User: What surface of BH0679, from Halalkalibacterium halodurans, does this nanobody cover?

Target: MGVTYQVEMNAAIETVFRYVSEEDLMREWQCGFMENIYFHKLEGMKRKGATFVQRIHNGRKVEEYAGEIIAFHRPSFYGVRLESDYLTMEIFYRLIETEAGGTIVHFECIPTFNNWYTKAIRPFLHQSLRTMGRKQLEALKACLEQQWQGMPLESRV

Starting nanobody: QVQLQESGGGLVQAGGSLRLSCAASGRTDNIELMGWFRQAPGKEREFVAAINVKSRYSNYADSVKGRFTISRDNAKNTVYLQMNSLKPEDTAVYYCAAQSKDSTDDDYDYWGQGTQVTVSS

Backbone model:
Amino acid sequence: MGVTYQVEMNAAIETVFRYVSEEDLMREWQCGFMENIYFHKLEGMKRKGATFVQRIHNGRKVEEYAGEIIAFHRPSFYGVRLESDYLTMEIFYRLIETEAGGTIVHFECIPTFNNWYTKAIRPFLHQSLRTMGRKQLEALKACLEQQWQGMPLESRV
Amino acid sequence: QVQLQESGGGLVQAGGSLRLSCAASGRTDNIELMGWFRQAPGKEREFVAAINVKSRYSNYADSVKGRFTISRDNAKNTVYLQMNSLKPEDTAVYYCAAQSKDSTDDDYDYWGQGTQVTVSS
Repeated sequence: MGVTYQVEMNAAIETVFRYVSEEDLMREWQCGFMENIYFHKLEGMKRKGATFVQRIHNGRKVEEYAGEIIAFHRPSFYGVRLESDYLTMEIFYRLIETEAGGTIVHFECIPTFNNWYTKAIRPFLHQSLRTMGRKQLEALKACLEQQWQGMPLESRV
Repeated sequence: QVQLQESGGGLVQAGGSLRLSCAASGRTDNIELMGWFRQAPGKEREFVAAINVKSRYSNYADSVKGRFTISRDNAKNTVYLQMNSLKPEDTAVYYCAAQSKDSTDDDYDYWGQGTQVTVSS
């Protein structure tokens, strides 16, 4: 059973897709994100099947995850699998363009608990993932809408 | 400023095993990944396996998954490729490669001279 959260953003779908899928842009909004270190690019591009080590700072120390891009369908669908000894997460972003030119972002995180400790505290971990997902999506929204507010009228398109 | 020395190549019958070694020397403190590529005559160089030398994570090409195992010796800056259940299509020159933290393109910056692996029927 996955954790889900949905939010609407005043940003174009292509821009939102780039911000959830490109490391330089992820660093602008994703709390704690440090880097992805790719083992090998598939035909010179980071897309479905690409594998990496992801490093995240949790406020105290650096955590490392084995990562794989498991969905890449521009501009509407991006997914990754992140794996540690204790927890595997599949994270999906599904984007829907609104009539006003904004984007509805549907976030889904599907956890798998890999040992008896994480299974025993499963309700707490689910609550923590939901809170983190909400905070991260609200940070993305704030990041993208702040850029929009600062754009001069004459630089429209 | 990093030198890579491969060893362990040779001739082996199909179904057999070989273990390749790659020792890194020089300025190894910035090395993030070490791994193996191979090139058969008339073909493009292809990825085989790599390991992050500071973590326990590794990755393999689909064609070798389950048959090859990459490992490292932290004390000696050496990585190994254990190749089991070898097939004639594994015949190639195997190159050790290393990626530094300073790479901006996720490219492997350092390369060995290669070691021949030949798998006969």

Expert: It covers a patch of beta strands and an adjoining loop, where hydrophobic side chains lie among charged ones. All structures and outcomes here are predicted rather than measured. Numbering is sequential along each chain, and residues are the binder's unless marked as the target's.

User: What comes of aspartate in place of Asn52, methionine in place of Ser58 and tyrosine in place of Asn59?

Expert: In CDR2, Asn59 rests against target Phe39 and hydrogen-bonds to target Thr51; the others graze the surface. The predicted effect is strongly negative, with no reliable pose. Tyrosine may be too bulky here.

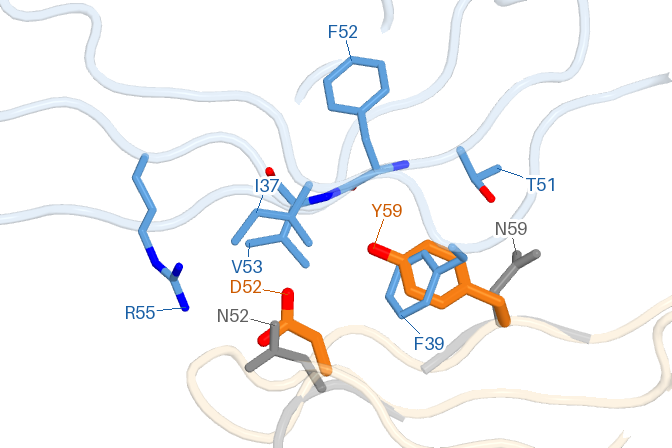
Tyr59 and Asp52 are overlaid on the earlier pose near target Phe39 and Thr51, with old side chains gray, new ones orange and target residues blue. Only one of the repeated predictions is pictured each time, with dashes for its possible hydrogen bonds; only those that persist from model to model count as bonds in the text.

User: And methionine in place of Ile51, arginine in place of Ser55, tyrosine in place of Arg56 and histidine in place of Ser58?

Expert: Arg56 forms a salt bridge with target Asp85, while its CDR2 neighbours make glancing contacts. This step is expected to hurt badly. No convincing complex emerges, possibly because that charge pair is removed.

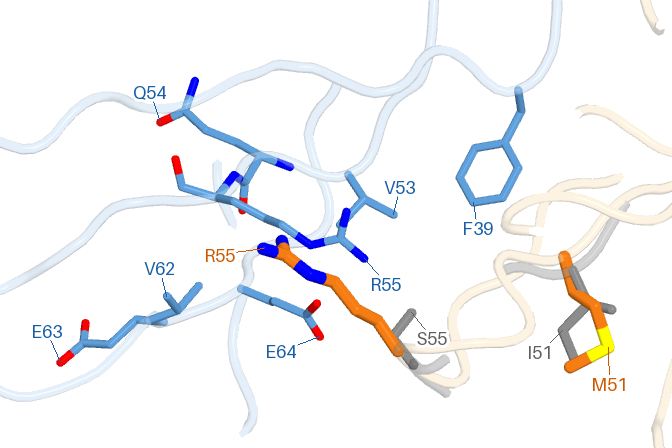
Arg55 and Met51 are overlaid near target Phe39 and Glu64.

User: Phenylalanine in place of Ile51, threonine in place of Arg56 and asparagine in place of Asp105?

Expert: Beyond those CDR2 contacts, CDR3's Asp105 has a backbone hydrogen bond to target Lys41. The changes are predicted to diminish binding greatly. Placement is uncertain, and losing Arg56 is again a suspect.

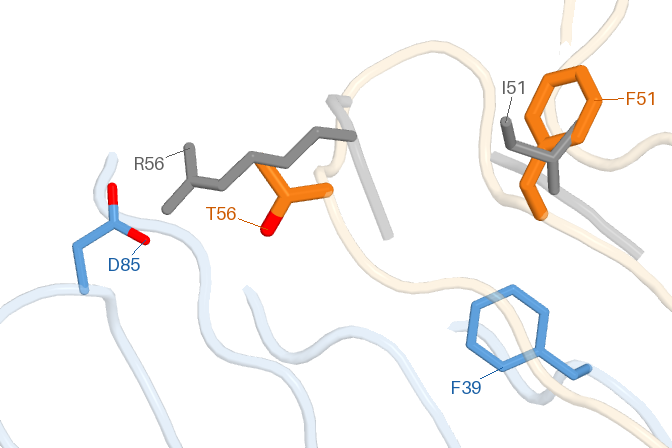
Thr56 and Phe51 are overlaid near target Asp85 and Phe39.

User: Proline in place of Leu33, lysine in place of Arg56, phenylalanine in place of Tyr57 and histidine in place of Tyr108?

Expert: CDR1's Leu33 covers target Ile37 and Phe39. Tyr57 and Tyr108 hydrogen-bond to the backbone of target Glu64 and Phe39, respectively. The predicted effect is very negative, leaving no trustworthy pose. Lysine preserves charge, but proline may distort CDR1, and both tyrosine hydroxyls disappear.

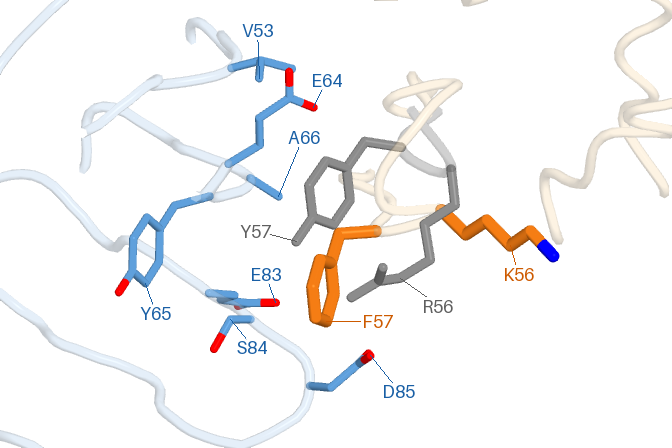
Phe57 and Lys56 appear with target Glu64 and Asp85.

User: Valine in place of Ile51, arginine in place of both Ser55 and Asp105, and tyrosine in place of Asp106?

Expert: Asp106 lies against target Tyr38 and Lys41 and pairs with target Lys46. This is expected to hurt severely. The pose is unresolved; added positive charge might repel those lysines.

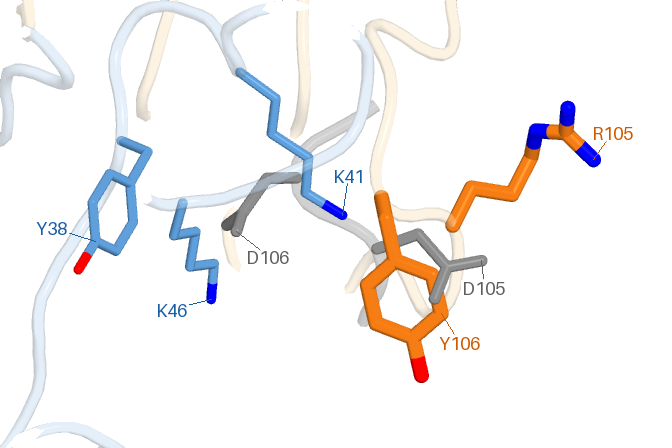
Tyr106 and Arg105 are overlaid near target Tyr38, Lys41 and Lys46.

User: Leucine in place of Asn52, aspartate in place of Lys54, histidine in place of Tyr57 and alanine in place of Asp107?

Expert: Tyr57 spans target Val53 and Glu64 through Ala66. Asn52 and Lys54 brush the target, and Asp107 has no lasting contact. The step is predicted to boost binding, making this the incumbent. Leu52 settles on target Ile37 and Val53, plausibly a better hydrophobic match, though no change is isolated. His57 keeps target Val53 and Glu64, and Ser55 hydrogen-bonds to the latter. Asp106 shifts its salt bridge to target Lys41, while Glu32 loses one with target Arg55.

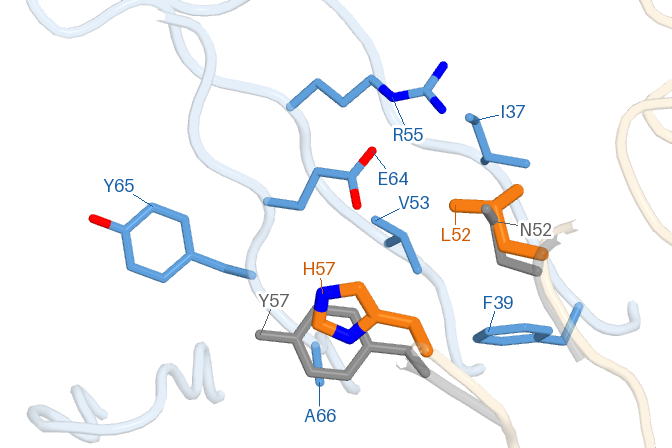
His57 and Leu52 appear with target Ile37, Val53 and Glu64.

User: Aspartate in place of Asn59, methionine in place of Gln99 and tyrosine in place of Asp106?

Expert: Asn59 bonds to target Thr51, CDR3's Gln99 skims target Tyr38, and Asp106 pairs with target Lys41. The predicted effect is neutral, so the incumbent stays. Asp59 preserves the old contacts, and Tyr106 hydrogen-bonds to target Glu23 and the backbone of target Asn36. The contacts don't explain why no benefit follows.

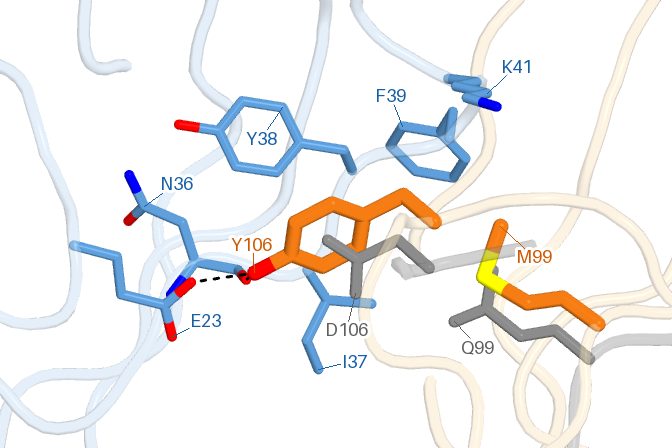
Tyr106 and Met99 appear with target Glu23, Asn36 and Tyr38.

User: Isoleucine in place of Arg56, asparagine in place of His57, phenylalanine in place of Asp106 and alanine in place of Tyr108?

Expert: These engage target Asp85, Val53, Lys41 and Phe39, respectively. A large negative effect is predicted, without a dependable pose. Removing salt bridges along with Tyr108's ring probably costs too much.

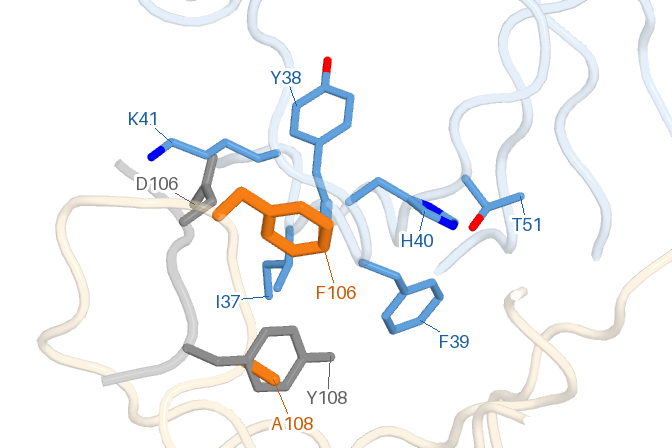
Phe106 and Ala108 appear with target Tyr38, Phe39 and Lys41.

User: Aspartate in place of Glu32, leucine in place of Asn59, glutamate in place of Asp105 and phenylalanine in place of Tyr108?

Expert: Glu32 touches target Ile37, Asp105 hardly reaches target Lys41, and Asn59 and Tyr108 both meet target Phe39. This is expected to hurt greatly. No clear arrangement forms, perhaps because leucine and phenylalanine cannot supply side-chain hydrogen bonds.

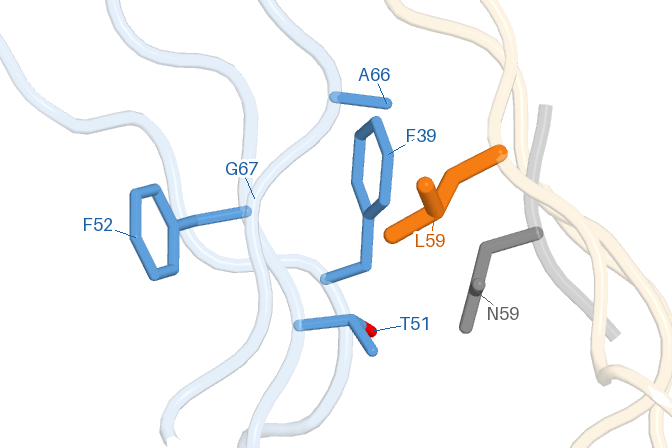
Leu59 appears with target Phe39 and Thr51.

User: Valine in place of Arg56, phenylalanine in place of Asn59, glycine in place of Asp105 and glutamate in place of Tyr108?

Expert: Their partners include target Asp85, Thr51, Lys41 and Phe39. The combination is predicted to diminish binding sharply, leaving placement in doubt. Several polar anchors probably vanish together.

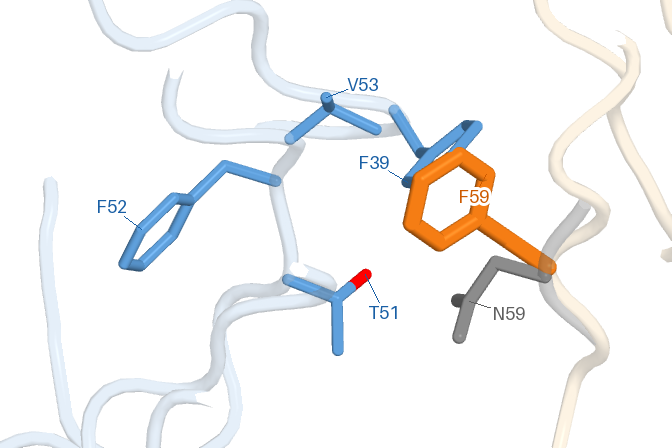
Phe59 is overlaid near target Phe39 and Thr51.

User: Glutamine in place of Glu32, aspartate in place of Asn59 and tyrosine in place of Asp106?

Expert: CDR1's Glu32 sits near the like-charged target Glu35; the others still hold target Thr51 and Lys41. The predicted effect is positive, and this becomes the incumbent. Tyr106 bonds to target Glu23 and Asn36 and leans on target Tyr38 and Leu42. Asp59 adds a hydrogen bond to target His40, Asp54 pairs with target Arg55, and Ala50 and Leu52 meet target Phe39. The neutral step also had Asp59 and Tyr106, so relieving repulsion at position 32, or keeping Gln99, likely makes the difference.

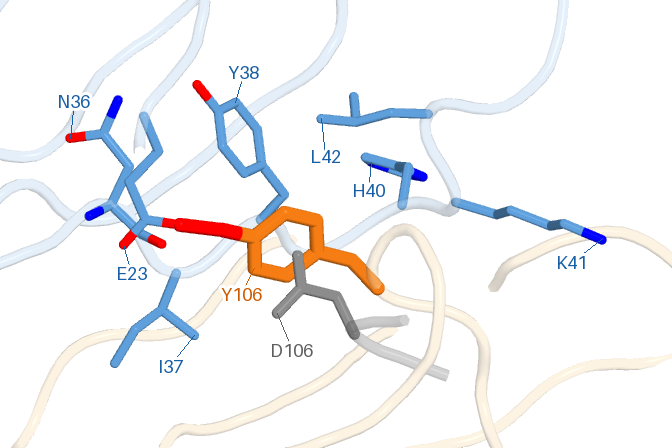
Tyr106 appears with target Glu23, Asn36, Tyr38 and Leu42.

User: Arginine in place of Leu33, leucine in place of Asp54, aspartate in place of Ser55 and glutamine in place of Tyr106?

Expert: These contact target Ile37, Arg55, Glu64 and Glu23, respectively. The step is expected to hurt substantially, and no credible pose results. Charge on a hydrophobic patch and an acid beside target Glu64 are plausible causes.

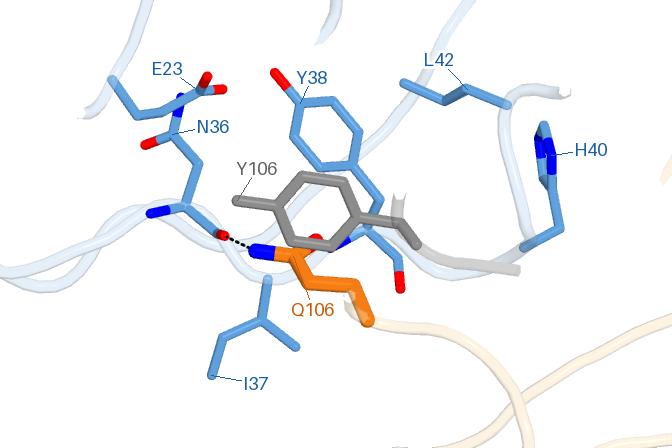
Gln106 appears with target Glu23 and Tyr38.

User: Glutamate in place of Asp54, isoleucine in place of Ser58, and asparagine in place of both His57 and Tyr106?

Expert: Asp54, His57 and Tyr106 bond to target Arg55, Glu64 and Glu23; Ser58 grazes target Phe39. The predicted effect is negative. Asn57 still bonds to target Glu64, but Glu54 loses the salt bridge and Asn106 retains only target Tyr38, which may explain the decline.

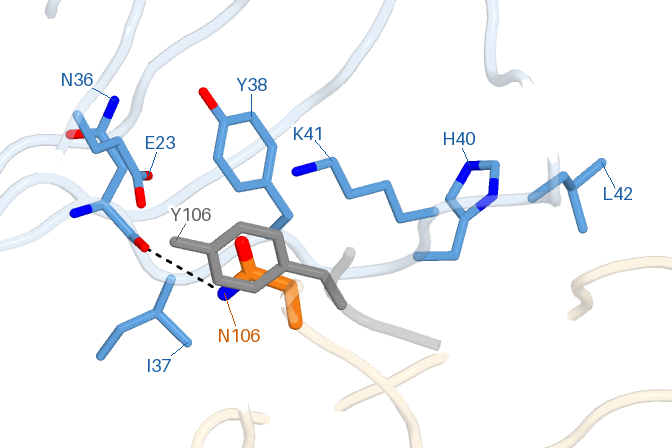
Asn106 appears with target Glu23, Tyr38 and Leu42.

User: Tyrosine in place of Asp54, proline in place of His57, valine in place of Ala107 and leucine in place of Tyr108?

Expert: They touch target Arg55, Glu64, Lys41 and Phe39, in that order. This is predicted to diminish binding drastically. With no settled pose, lost polar bonds and a proline-distorted CDR2 are only guesses.

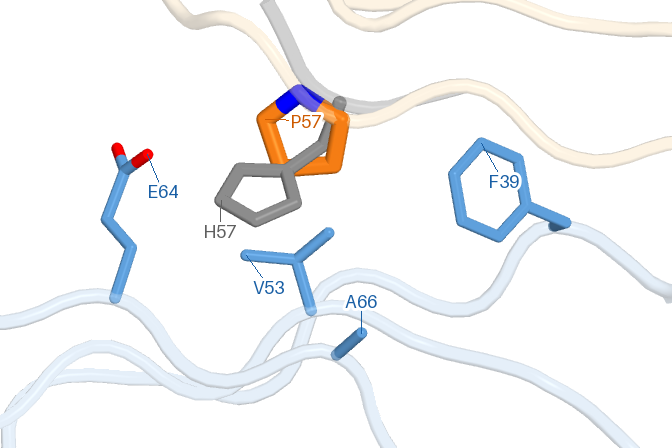
Pro57 is overlaid near target Val53 and Glu64.

User: Glutamine in place of Asp54, methionine in place of both His57 and Asp59, and tryptophan in place of Asp105?

Expert: The CDR2 residues bond to target Arg55, Glu64, His40 and Thr51, and Asp105's backbone bonds to target Leu42. The predicted effect is strongly negative. Both methionines still pack and Trp105 keeps the backbone bond, but those CDR2 bonds disappear. Packing apparently cannot replace them.

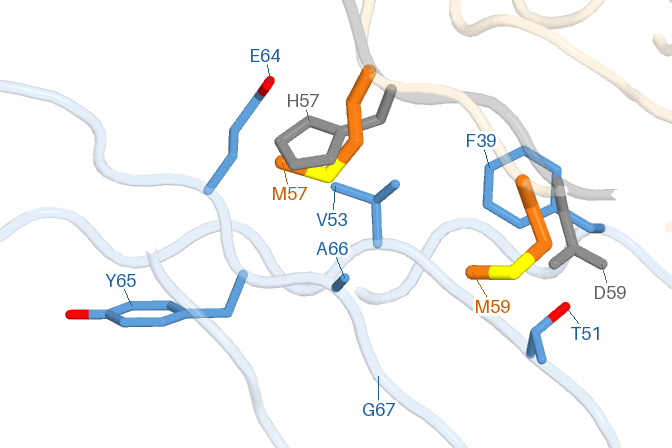
Met57 and Met59 appear with target Phe39, Thr51 and Glu64.

User: Tyrosine in place of His57, glutamate in place of Asp105 and isoleucine in place of Tyr108?

Expert: These hydrogen-bond to target Glu64, Leu42 and Phe39. The changes are expected to hurt. Tyr57 packs without bonding, Glu105 disengages, and Ile108 moves to target His40. The lost bonds, including Asp54's salt bridge, probably outweigh a new pairing of Asp59 with target Lys41.

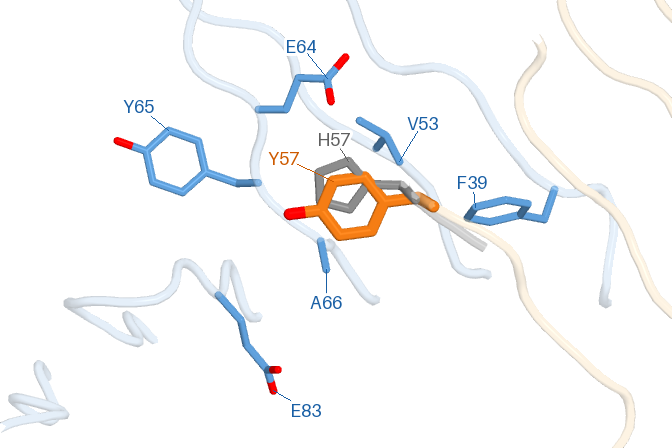
Tyr57 appears with target Val53, Glu64 and Ala66.

User: Which design is best overall?

Expert: The incumbent with Gln32, Leu52, Asp54, His57, Asp59, Tyr106 and Ala107 is predicted to bind far better than the start, with moderate confidence in its interface.

Its sequence: QVQLQESGGGLVQAGGSLRLSCAASGRTDNIQLMGWFRQAPGKEREFVAAILVDSRHSDYADSVKGRFTISRDNAKNTVYLQMNSLKPEDTAVYYCAAQSKDSTDYAYDYWGQGTQVTVSS

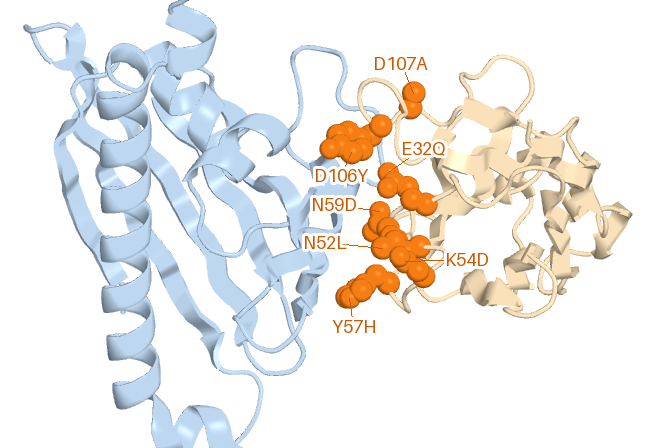
The whole complex shows the target in pale blue, the binder in pale orange and changed side chains as orange spheres.

User: What does this target want from a binder?

Expert: The predictions favor hydrophobic Leu33 and Leu52 over target Ile37 and Phe39, surrounded by polar partners: Asp54 for target Arg55, Ser55 and His57 for target Glu64, and aspartate or asparagine at 59 for target Thr51. In CDR3, they favor tyrosines at 106 and 108, which both pack and bond to the target backbone. Neutral glutamine seems to suit position 32.

They disfavor bulky or nonpolar residues at 59, proline in contacting positions, and like charges near target Glu35 or Glu64. Keeping Arg56 is prudent, although its salt bridge is not among the final contacts. Because the changes come in groups, each single-position preference remains an inference.